Single-residue edits to a nanobody designed against a RelE/StbE toxin

The target was a bacterial RelE/StbE replicon stabilization toxin.

Target sequence: MAERFAIRLSKSAEKFLYKLPAKQFKQITTKIFSLQIEPRPQDCKLLKGQEGLYRVDQGEYRIIYEITDDTIEVFRVGKRNDDEVYENL

Starting nanobody, numbered sequentially along the chain: EVQLLESGGGEVQPGGSLRLSCAASGFTFSKYWMHWYRQAPGKQREWVSTILSSTFAKYAESVKGRFTISRDNAKNTLYLQMSSLRAEDTAVYYCARPDTANPEKDVWGQGTLVTVKP

Folding the sequences together gives this model.
């Protein structure tokens, strides 16, 4: 039986997810869960200037995360075209 | 084999309380975010609540302040404490976890019926 990655959310990511309407919450959490199966999907990209951080998008939202040996660390969720998603990384 | 088995449903008067349980087996329960959904007669299944960790849960607006989701990872069990029940809460309640092969789908239990008498 293959081990799955665990998921951890930063407090910033939790706060953002908490405020989402139900539809967007489901869409974004579904995308985050997909990272447990494939941590580097074809739509992921490394963040310029932030070594070891990846991004994926879901609709108008961007998820910033890191892959460790056993964990997907979600550092930020925000709107794709909003520089706030990158603040304090 | 992944199994989810809901229990605790029944008939209750308006304003009453019930605690639903979902026994999980066949997977590492603590690694999965868990959901409750419900389906009233003639309606689409609707999301009720999700628990991400022991300290983070989110609720549909229709149940905020009345329902509490929790989990006991040592017992592989998910809970939904329902209070201040209303006729509109009548539904079959399902627990769910993300599907391993297709994360856009969930794996569902068989459901437990909650009936709030008028």
């Amino acid at each position: 039986m293959a081990e799955r990655f665990a998921i951890r959310l930063s407090k910033s990511a939790e706060k953002f997810l908490y405020k989402l309407p139900a539809k967007q919450f489901k869409q974004i959490t579904t995308k985050i869960f997909s990272l447990q199966i494939e941590p580097r999907p074809q739509d992921c990209k490394l963040l310029k200037g932030q070594e070891g951080l990846y991004r994926v998008d879901q609709g108008e939202y961007r998820i910033i995360y890191e892959i460790t040996d056993d964990t997907i660390e979600v550092f930020r969720v925000g709107k794709r075209n909003d520089d706030e998603v990158y603040e304090n990384l | 084999e992944v199994q989810l088995l809901e229990s605790g449903g029944g008939e209750v008067q308006p304003g009453g309380s019930l605690r639903l349980s979902c026994a999980a087996s066949g997977f590492t329960f603590s690694k999965y975010w868990m959901h409750w959904y419900r389906q009233a007669p003639g309606k689409q299944r609707e999301w009720v609540s999700t628990i991400l960790s022991s300290t983070f849960a989110k609720y549909a607006e229709s149940v905020k302040g009345r329902f509490t989701i929790s989990r006991d990872n040592a017992k592989n069990t998910l809970y939904l404490q329902m209070s201040s029940l209303r006729a509109e809460d009548t539904a079959v309640y399902y627990c769910a976890r993300p599907d391993t092969a297709n994360p856009e789908k969930d794996v569902w239990g068989q459901g437990t019926l909650v009936t709030v008498k008028p």

All structures and binding effects described here were computed, and none was measured experimentally.

In trial 1, the CDR2 edit F56->N lowered predicted affinity relative to the starting design. Binder F56 had rested against E14 and Y18 on a target helix, whereas the asparagine variant could not be placed on the target with confidence. Asparagine is smaller and more polar than phenylalanine, and it probably could not replace the flat, nonpolar surface of the ring. The edit was discarded.

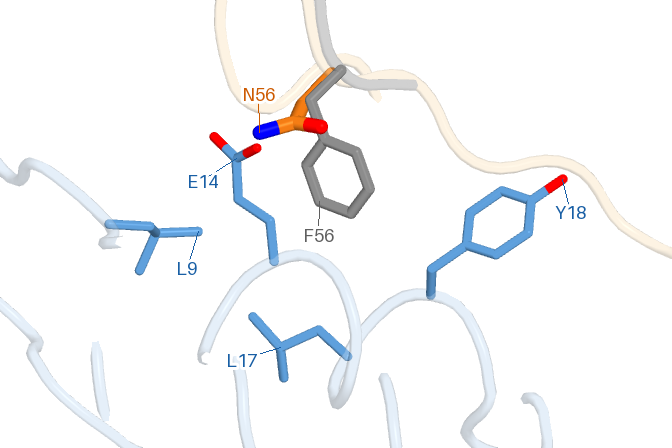
F56->N laid onto the earlier design's pose, with the old side chain in gray, the new one in orange and target L9, E14, L17 and Y18 in blue. These views use one predicted model apiece and draw its polar contacts as dashes; the text goes by what most predictions agree on, which may be fewer bonds.

Trial 2 made the CDR1 edit Y32->M, and the modelled interface deteriorated. Binder Y32 had no persistent contact with the target, and the variant had no reliable pose, so the contacts did not explain the result. The aromatic ring may have helped to shape the loop in a way that flexible methionine could not. Y32 was retained.

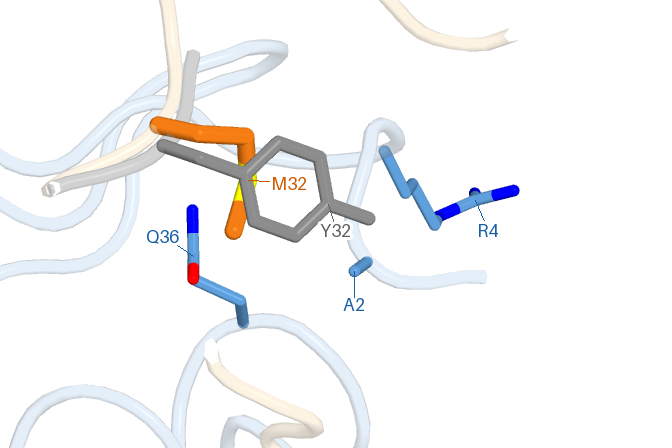
Y32->M, shown with target A2, R4 and Q36.

Predicted affinity fell with K31->Y, the CDR1 edit of trial 3. The binder lysine had donated a hydrogen bond to the backbone of target R4, while its own backbone formed a hydrogen bond with target Q36. The variant's binding mode was uncertain. A rigid, bulky tyrosine was probably less able to reach the backbone of this target loop, and it was not kept.

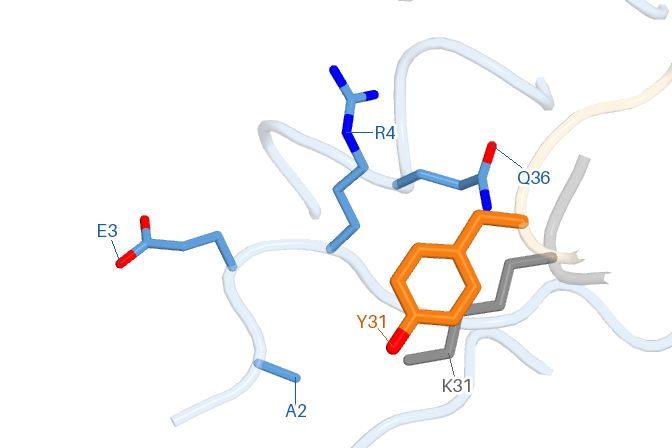
K31->Y, shown with target A2, E3, R4 and Q36.

Trial 4 tested K31->S, which also reduced predicted affinity and was dropped. No dependable pose emerged. Serine can form hydrogen bonds, but it was probably too short to reach the backbone of target R4. Together with the tyrosine result, this suggested that the position benefited from lysine's long, flexible chain and terminal amine, for which a hydroxyl group was no substitute.

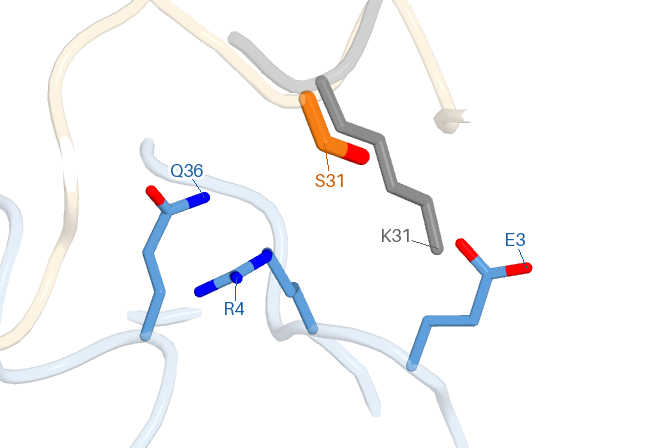
K31->S, shown with target E3, R4 and Q36.

With T100->L in CDR3, the modelled interface deteriorated in trial 5. Binder T100 had only grazed target I37. Although leucine is in principle a good nonpolar partner for isoleucine, the variant did not settle into a credible pose. Threonine's small size or hydroxyl group may have suited the conformation of the loop, and it stayed in place.

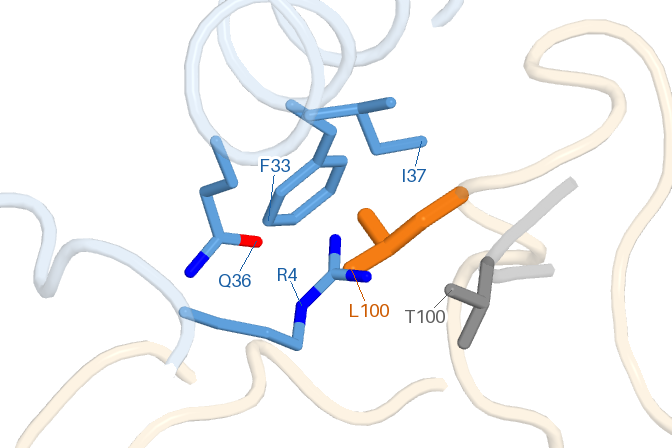
T100->L laid onto the earlier design's pose, with target R4, F33, Q36 and I37.

In trial 6, E104->S in CDR3 caused predicted affinity to fall. Binder E104 had made only marginal contact with target T30, and the placement of the variant was uncertain. The edit shortened the side chain and removed a negative charge, but so faint a contact offered no clear explanation. The starting sequence remained the best design so far.

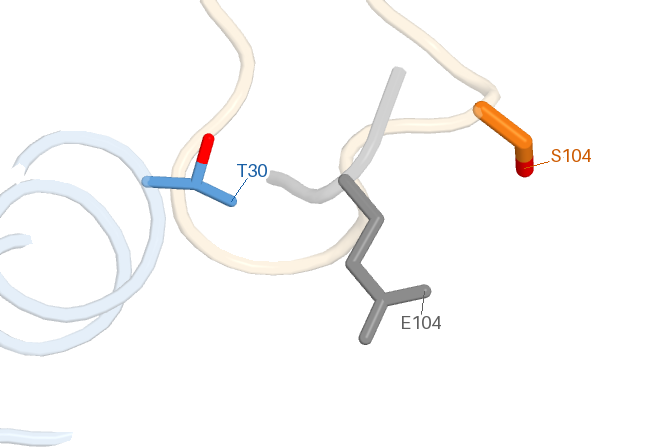
E104->S laid onto the earlier design's pose, with target T30.

The modelled interface deteriorated when trial 7 introduced H35->W in CDR1. Binder H35 had just brushed target K26, and no trustworthy pose was obtained with tryptophan. Position 35 lay between binder W33 and Y37, both of which engaged the target, so the larger ring may have crowded its neighbours. The histidine was kept.

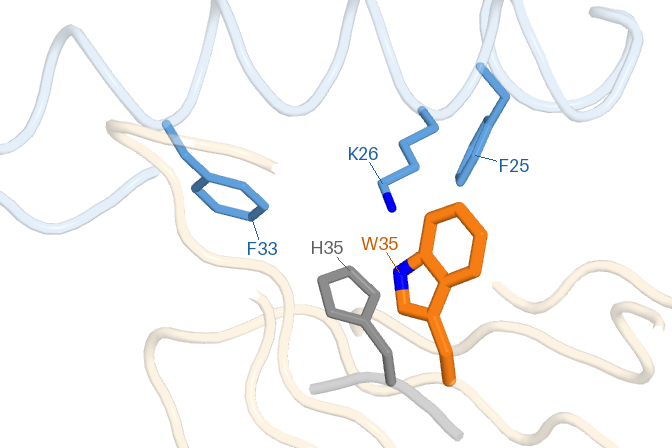
H35->W, shown with target F25, K26 and F33.

Trial 8 returned to CDR3 with T100->F, and predicted affinity fell. The threonine's light contact with target I37 gave way to a poorly defined complex, and the edit was set aside. An aliphatic and an aromatic replacement had now fared alike, suggesting that a nearby hydrophobic target residue was not enough to make extra nonpolar bulk useful here.

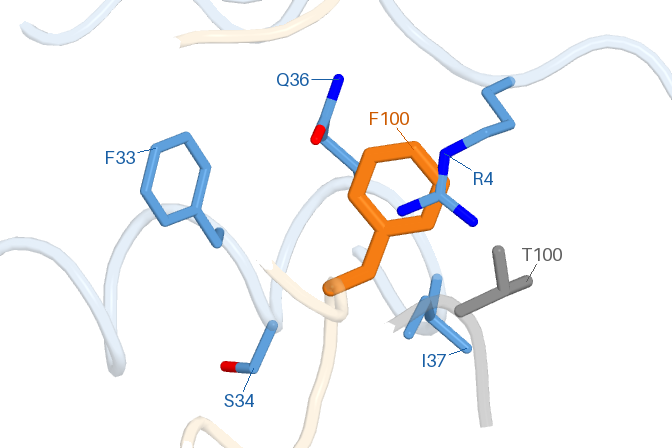
T100->F laid onto the earlier design's pose, with target R4, F33, S34, Q36 and I37.

The CDR3 edit P98->R lowered predicted affinity in trial 9. Binder P98 had lain against the ring of target F33, whereas the arginine variant had no well-supported pose. A long, positively charged side chain may have been a poor match for this nonpolar contact, particularly with target K26 nearby. The edit was not carried forward.

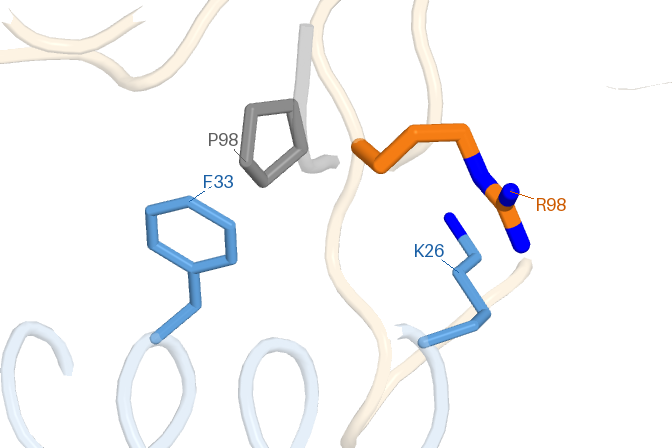
P98->R laid onto the earlier design's pose, with target K26 and F33.

In trial 10, the edit was F56->W in CDR2, and the modelled interface deteriorated. The variant was placed too uncertainly to tell whether the packing against target E14 and Y18 survived. Tryptophan preserved aromatic character but added bulk and a polar ring nitrogen. Since asparagine had also been unfavorable, the site appeared to suit the particular size and shape of phenylalanine, which was retained.

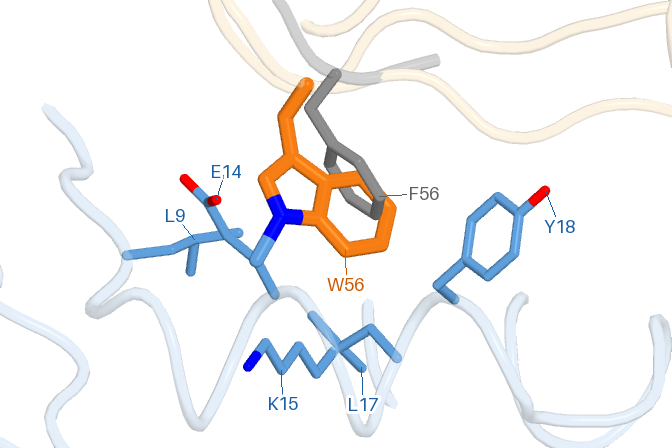
F56->W, shown with target L9, E14, K15, L17 and Y18.

Predicted affinity dropped in trial 11 after the CDR3 edit P103->N. Binder P103 had sat against S34 and I37 on a target helix, and the variant yielded no convincing pose. Proline offers a compact nonpolar ring and restricts the backbone, so asparagine may have cost both contact surface and loop rigidity. The proline stayed.

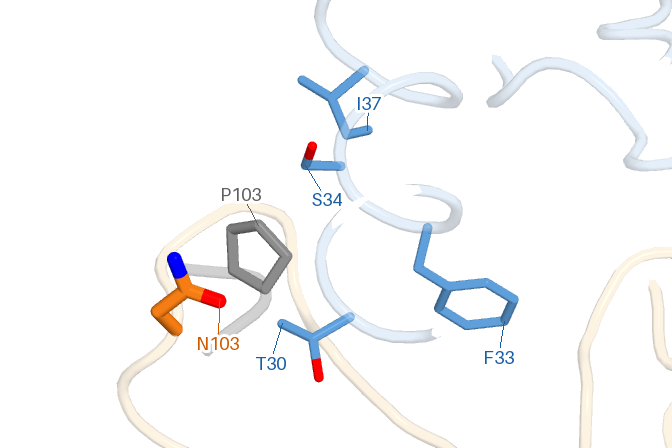
P103->N, shown with target T30, F33, S34 and I37.

Trial 12 introduced P98->L in CDR3, with a fall in predicted affinity. The proline's contact with target F33 had no reliably modelled counterpart in the variant, which was discarded. Leucine is uncharged, so charge alone could not account for both this result and the one with arginine. Either edit may have loosened the loop without adding enough packing to compensate.

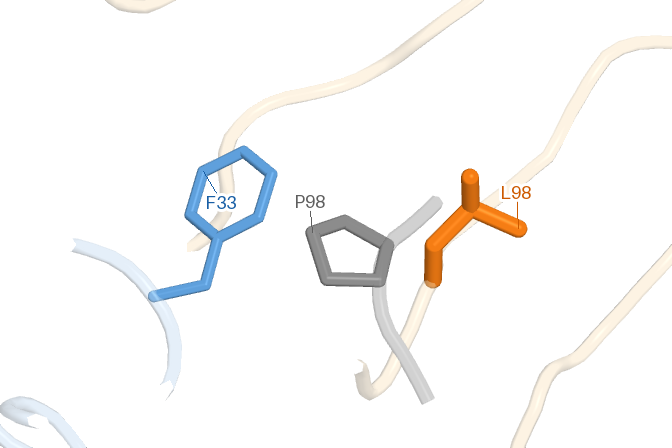
P98->L, shown with target F33.

Following Y32->I in CDR1, the modelled interface deteriorated in trial 13. The binder tyrosine had no lasting target contact to lose, and the variant's pose was unresolved, leaving the cause unclear. Neither methionine nor isoleucine had been able to stand in for it, which suggested that hydrophobicity alone was insufficient. Y32 was again retained.

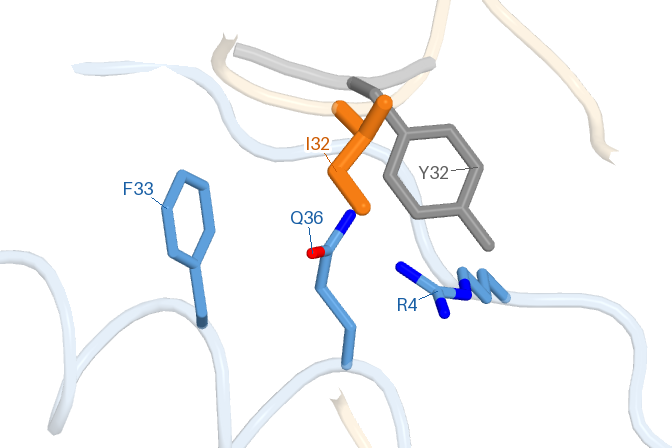
Y32->I, shown with target R4, F33 and Q36.

In trial 14, P103->W in CDR3 reduced predicted affinity. Where proline had fitted against target S34 and I37, tryptophan gave no dependable arrangement. A large aromatic residue thus shared the fate of a small polar one, consistent with a need for proline's compact shape or backbone constraint. The starting sequence was still the best design so far.

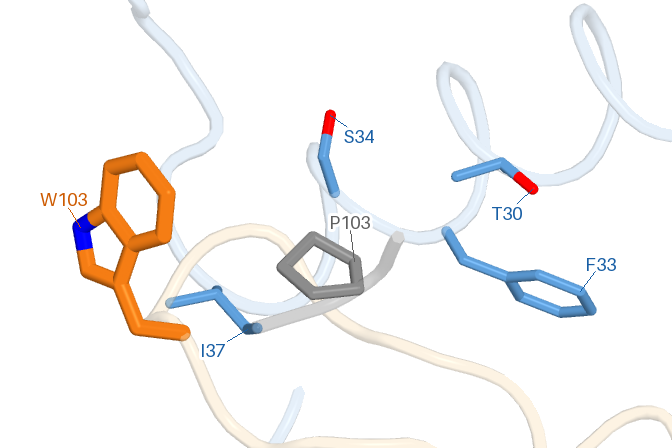
P103->W laid onto the earlier design's pose, with target T30, F33, S34 and I37.

Trial 15 made the CDR2 edit L52->D, and the modelled interface improved. Binder L52 had packed against target F25. The aspartate gave up that contact and lay close to target E14, a pairing of negative charges that would ordinarily be unfavorable. Nearby, however, binder F56 gained contacts with target L9, L17 and F25. Elsewhere, target K26 lost its hydrogen bond to binder Y37 and its salt bridge with binder D106, and binder P103 lost contact with target S34.

The aspartate's own contacts did not explain the improvement. One possibility was that removing the leucine let F56 settle more fully into the target's hydrophobic patch, and that burying this surface outweighed the lost polar interactions. The variant carrying D52 became the best design so far.

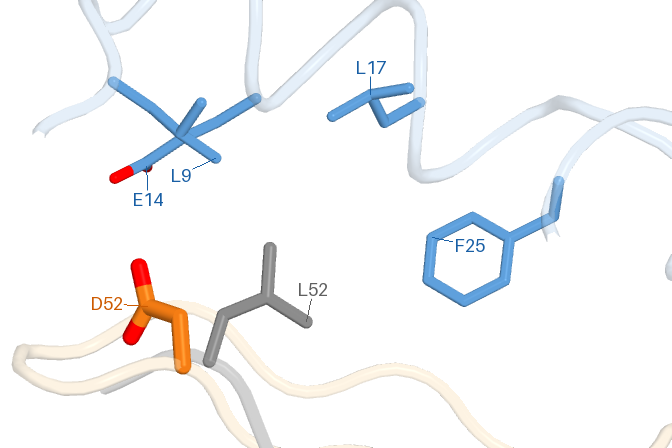
L52->D, shown with target L9, E14, L17 and F25.

Predicted affinity rose in trial 16, when D106->L was added in CDR3. Binder D106 no longer paired with target K26 in this background, and the leucine made no persistent target contact either. The differences lay elsewhere in the loop, where binder P103 gained packing against target F33, S34 and I37, while binder T100 lost the packing it had by then acquired against F33 and I37. The effect was therefore probably indirect, with replacement of an unpaired charge changing how CDR3 lay along the target helix. L106 was carried forward with D52.

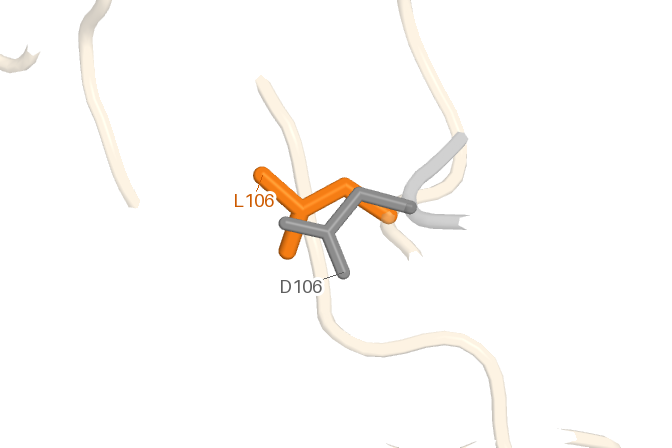
D106->L, with no target residue close enough to be drawn.

In trial 17, P98->F in CDR3 improved the modelled interface over the best design so far. The proline had contacted only target F33, whereas the phenylalanine lay against T29, T30 and F33, spanning a turn of the helix. Binder Y32 also came into contact with target F33, although binder W33 lost its contact with that residue and binder P103 lost its contact with target I37.

A broad, rigid ring may have covered enough of the helix to repay the loss of proline, as arginine and leucine apparently had not. Those edits had been made before D52 and L106 were present, however, so the background may also have contributed to the difference. F98 was kept.

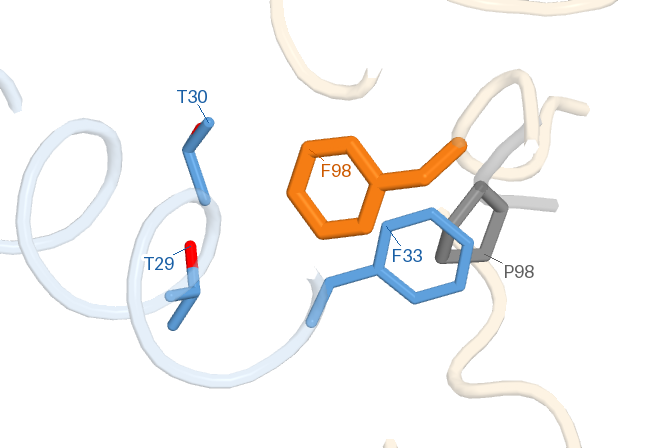
P98->F, shown with target T29, T30 and F33.

Trial 18 applied the CDR2 reversion D52->L to the best design so far, and predicted affinity fell. The leucine regained its contact with target F25 and removed the like-charge pairing with target E14. At the same time, binder F56 lost contact with target L9, and binder K31 lost its hydrogen bond to the backbone of target R4. Aspartate had now been preferred in two backgrounds, each time with fuller packing by F56. This supported the inference that position 52 mattered through its effect on other residues, and D52 was retained.

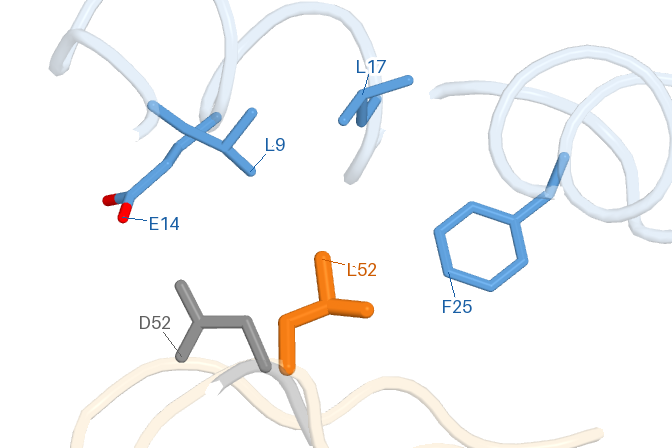
D52->L, shown with target L9, E14, L17 and F25.

The best design overall carried L52->D/P98->F/D106->L. Its interface was modelled with confidence, and its predicted affinity was far above that of the starting nanobody.

Final sequence: EVQLLESGGGEVQPGGSLRLSCAASGFTFSKYWMHWYRQAPGKQREWVSTIDSSTFAKYAESVKGRFTISRDNAKNTLYLQMSSLRAEDTAVYYCARFDTANPEKLVWGQGTLVTVKP

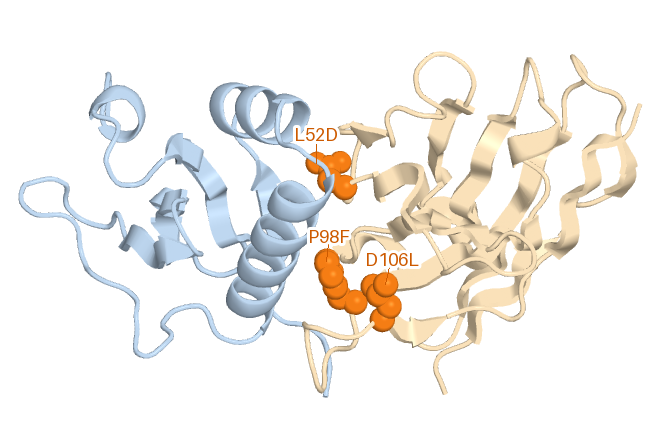
The whole final complex, with the target in pale blue, the binder in pale orange and the side chains that differ from the start as orange spheres.

Taken together, the predictions favored a binder that covered the target's nonpolar surface with well-fitted aromatic side chains. Binder F56 lay against target L9, E14, L17, Y18 and F25, and binder W33 against target I7, L9, T29 and I32. Binder W47 and T50 also covered target F25, with W47 extending to A22. Target F33 was the focus of another cluster, made up of binder Y32, F98 and P103, while binder T100 rested on target I37. Polar contacts complemented this packing. Binder K31 formed hydrogen bonds to the backbone of target E3 and R4, binder K58 to the backbone of target Y18 and L20, and binder T28 and Y32 to target E3. The roles of binder T28, W33, W47, T50 and K58 were inferred from the modelled structure alone, since none was edited.

At the binder positions tested, the predictions favored lysine at 31, tyrosine at 32, phenylalanine at 56 and 98, threonine at 100 and proline at 103. They also favored aspartate at 52 and leucine at 106, apparently for indirect reasons. They disfavored exchanging the lysine at 31 for serine or tyrosine, removing the ring at 32, adding bulk at 35 or 100, restoring leucine at 52, placing asparagine or tryptophan at 56 or 103, and shortening E104 to serine. Arginine and leucine at 98 were likewise unfavorable in the starting background. Broad, close-fitting packing around target F25 and F33 appeared to count for more in these models than keeping the polar contacts with target K26.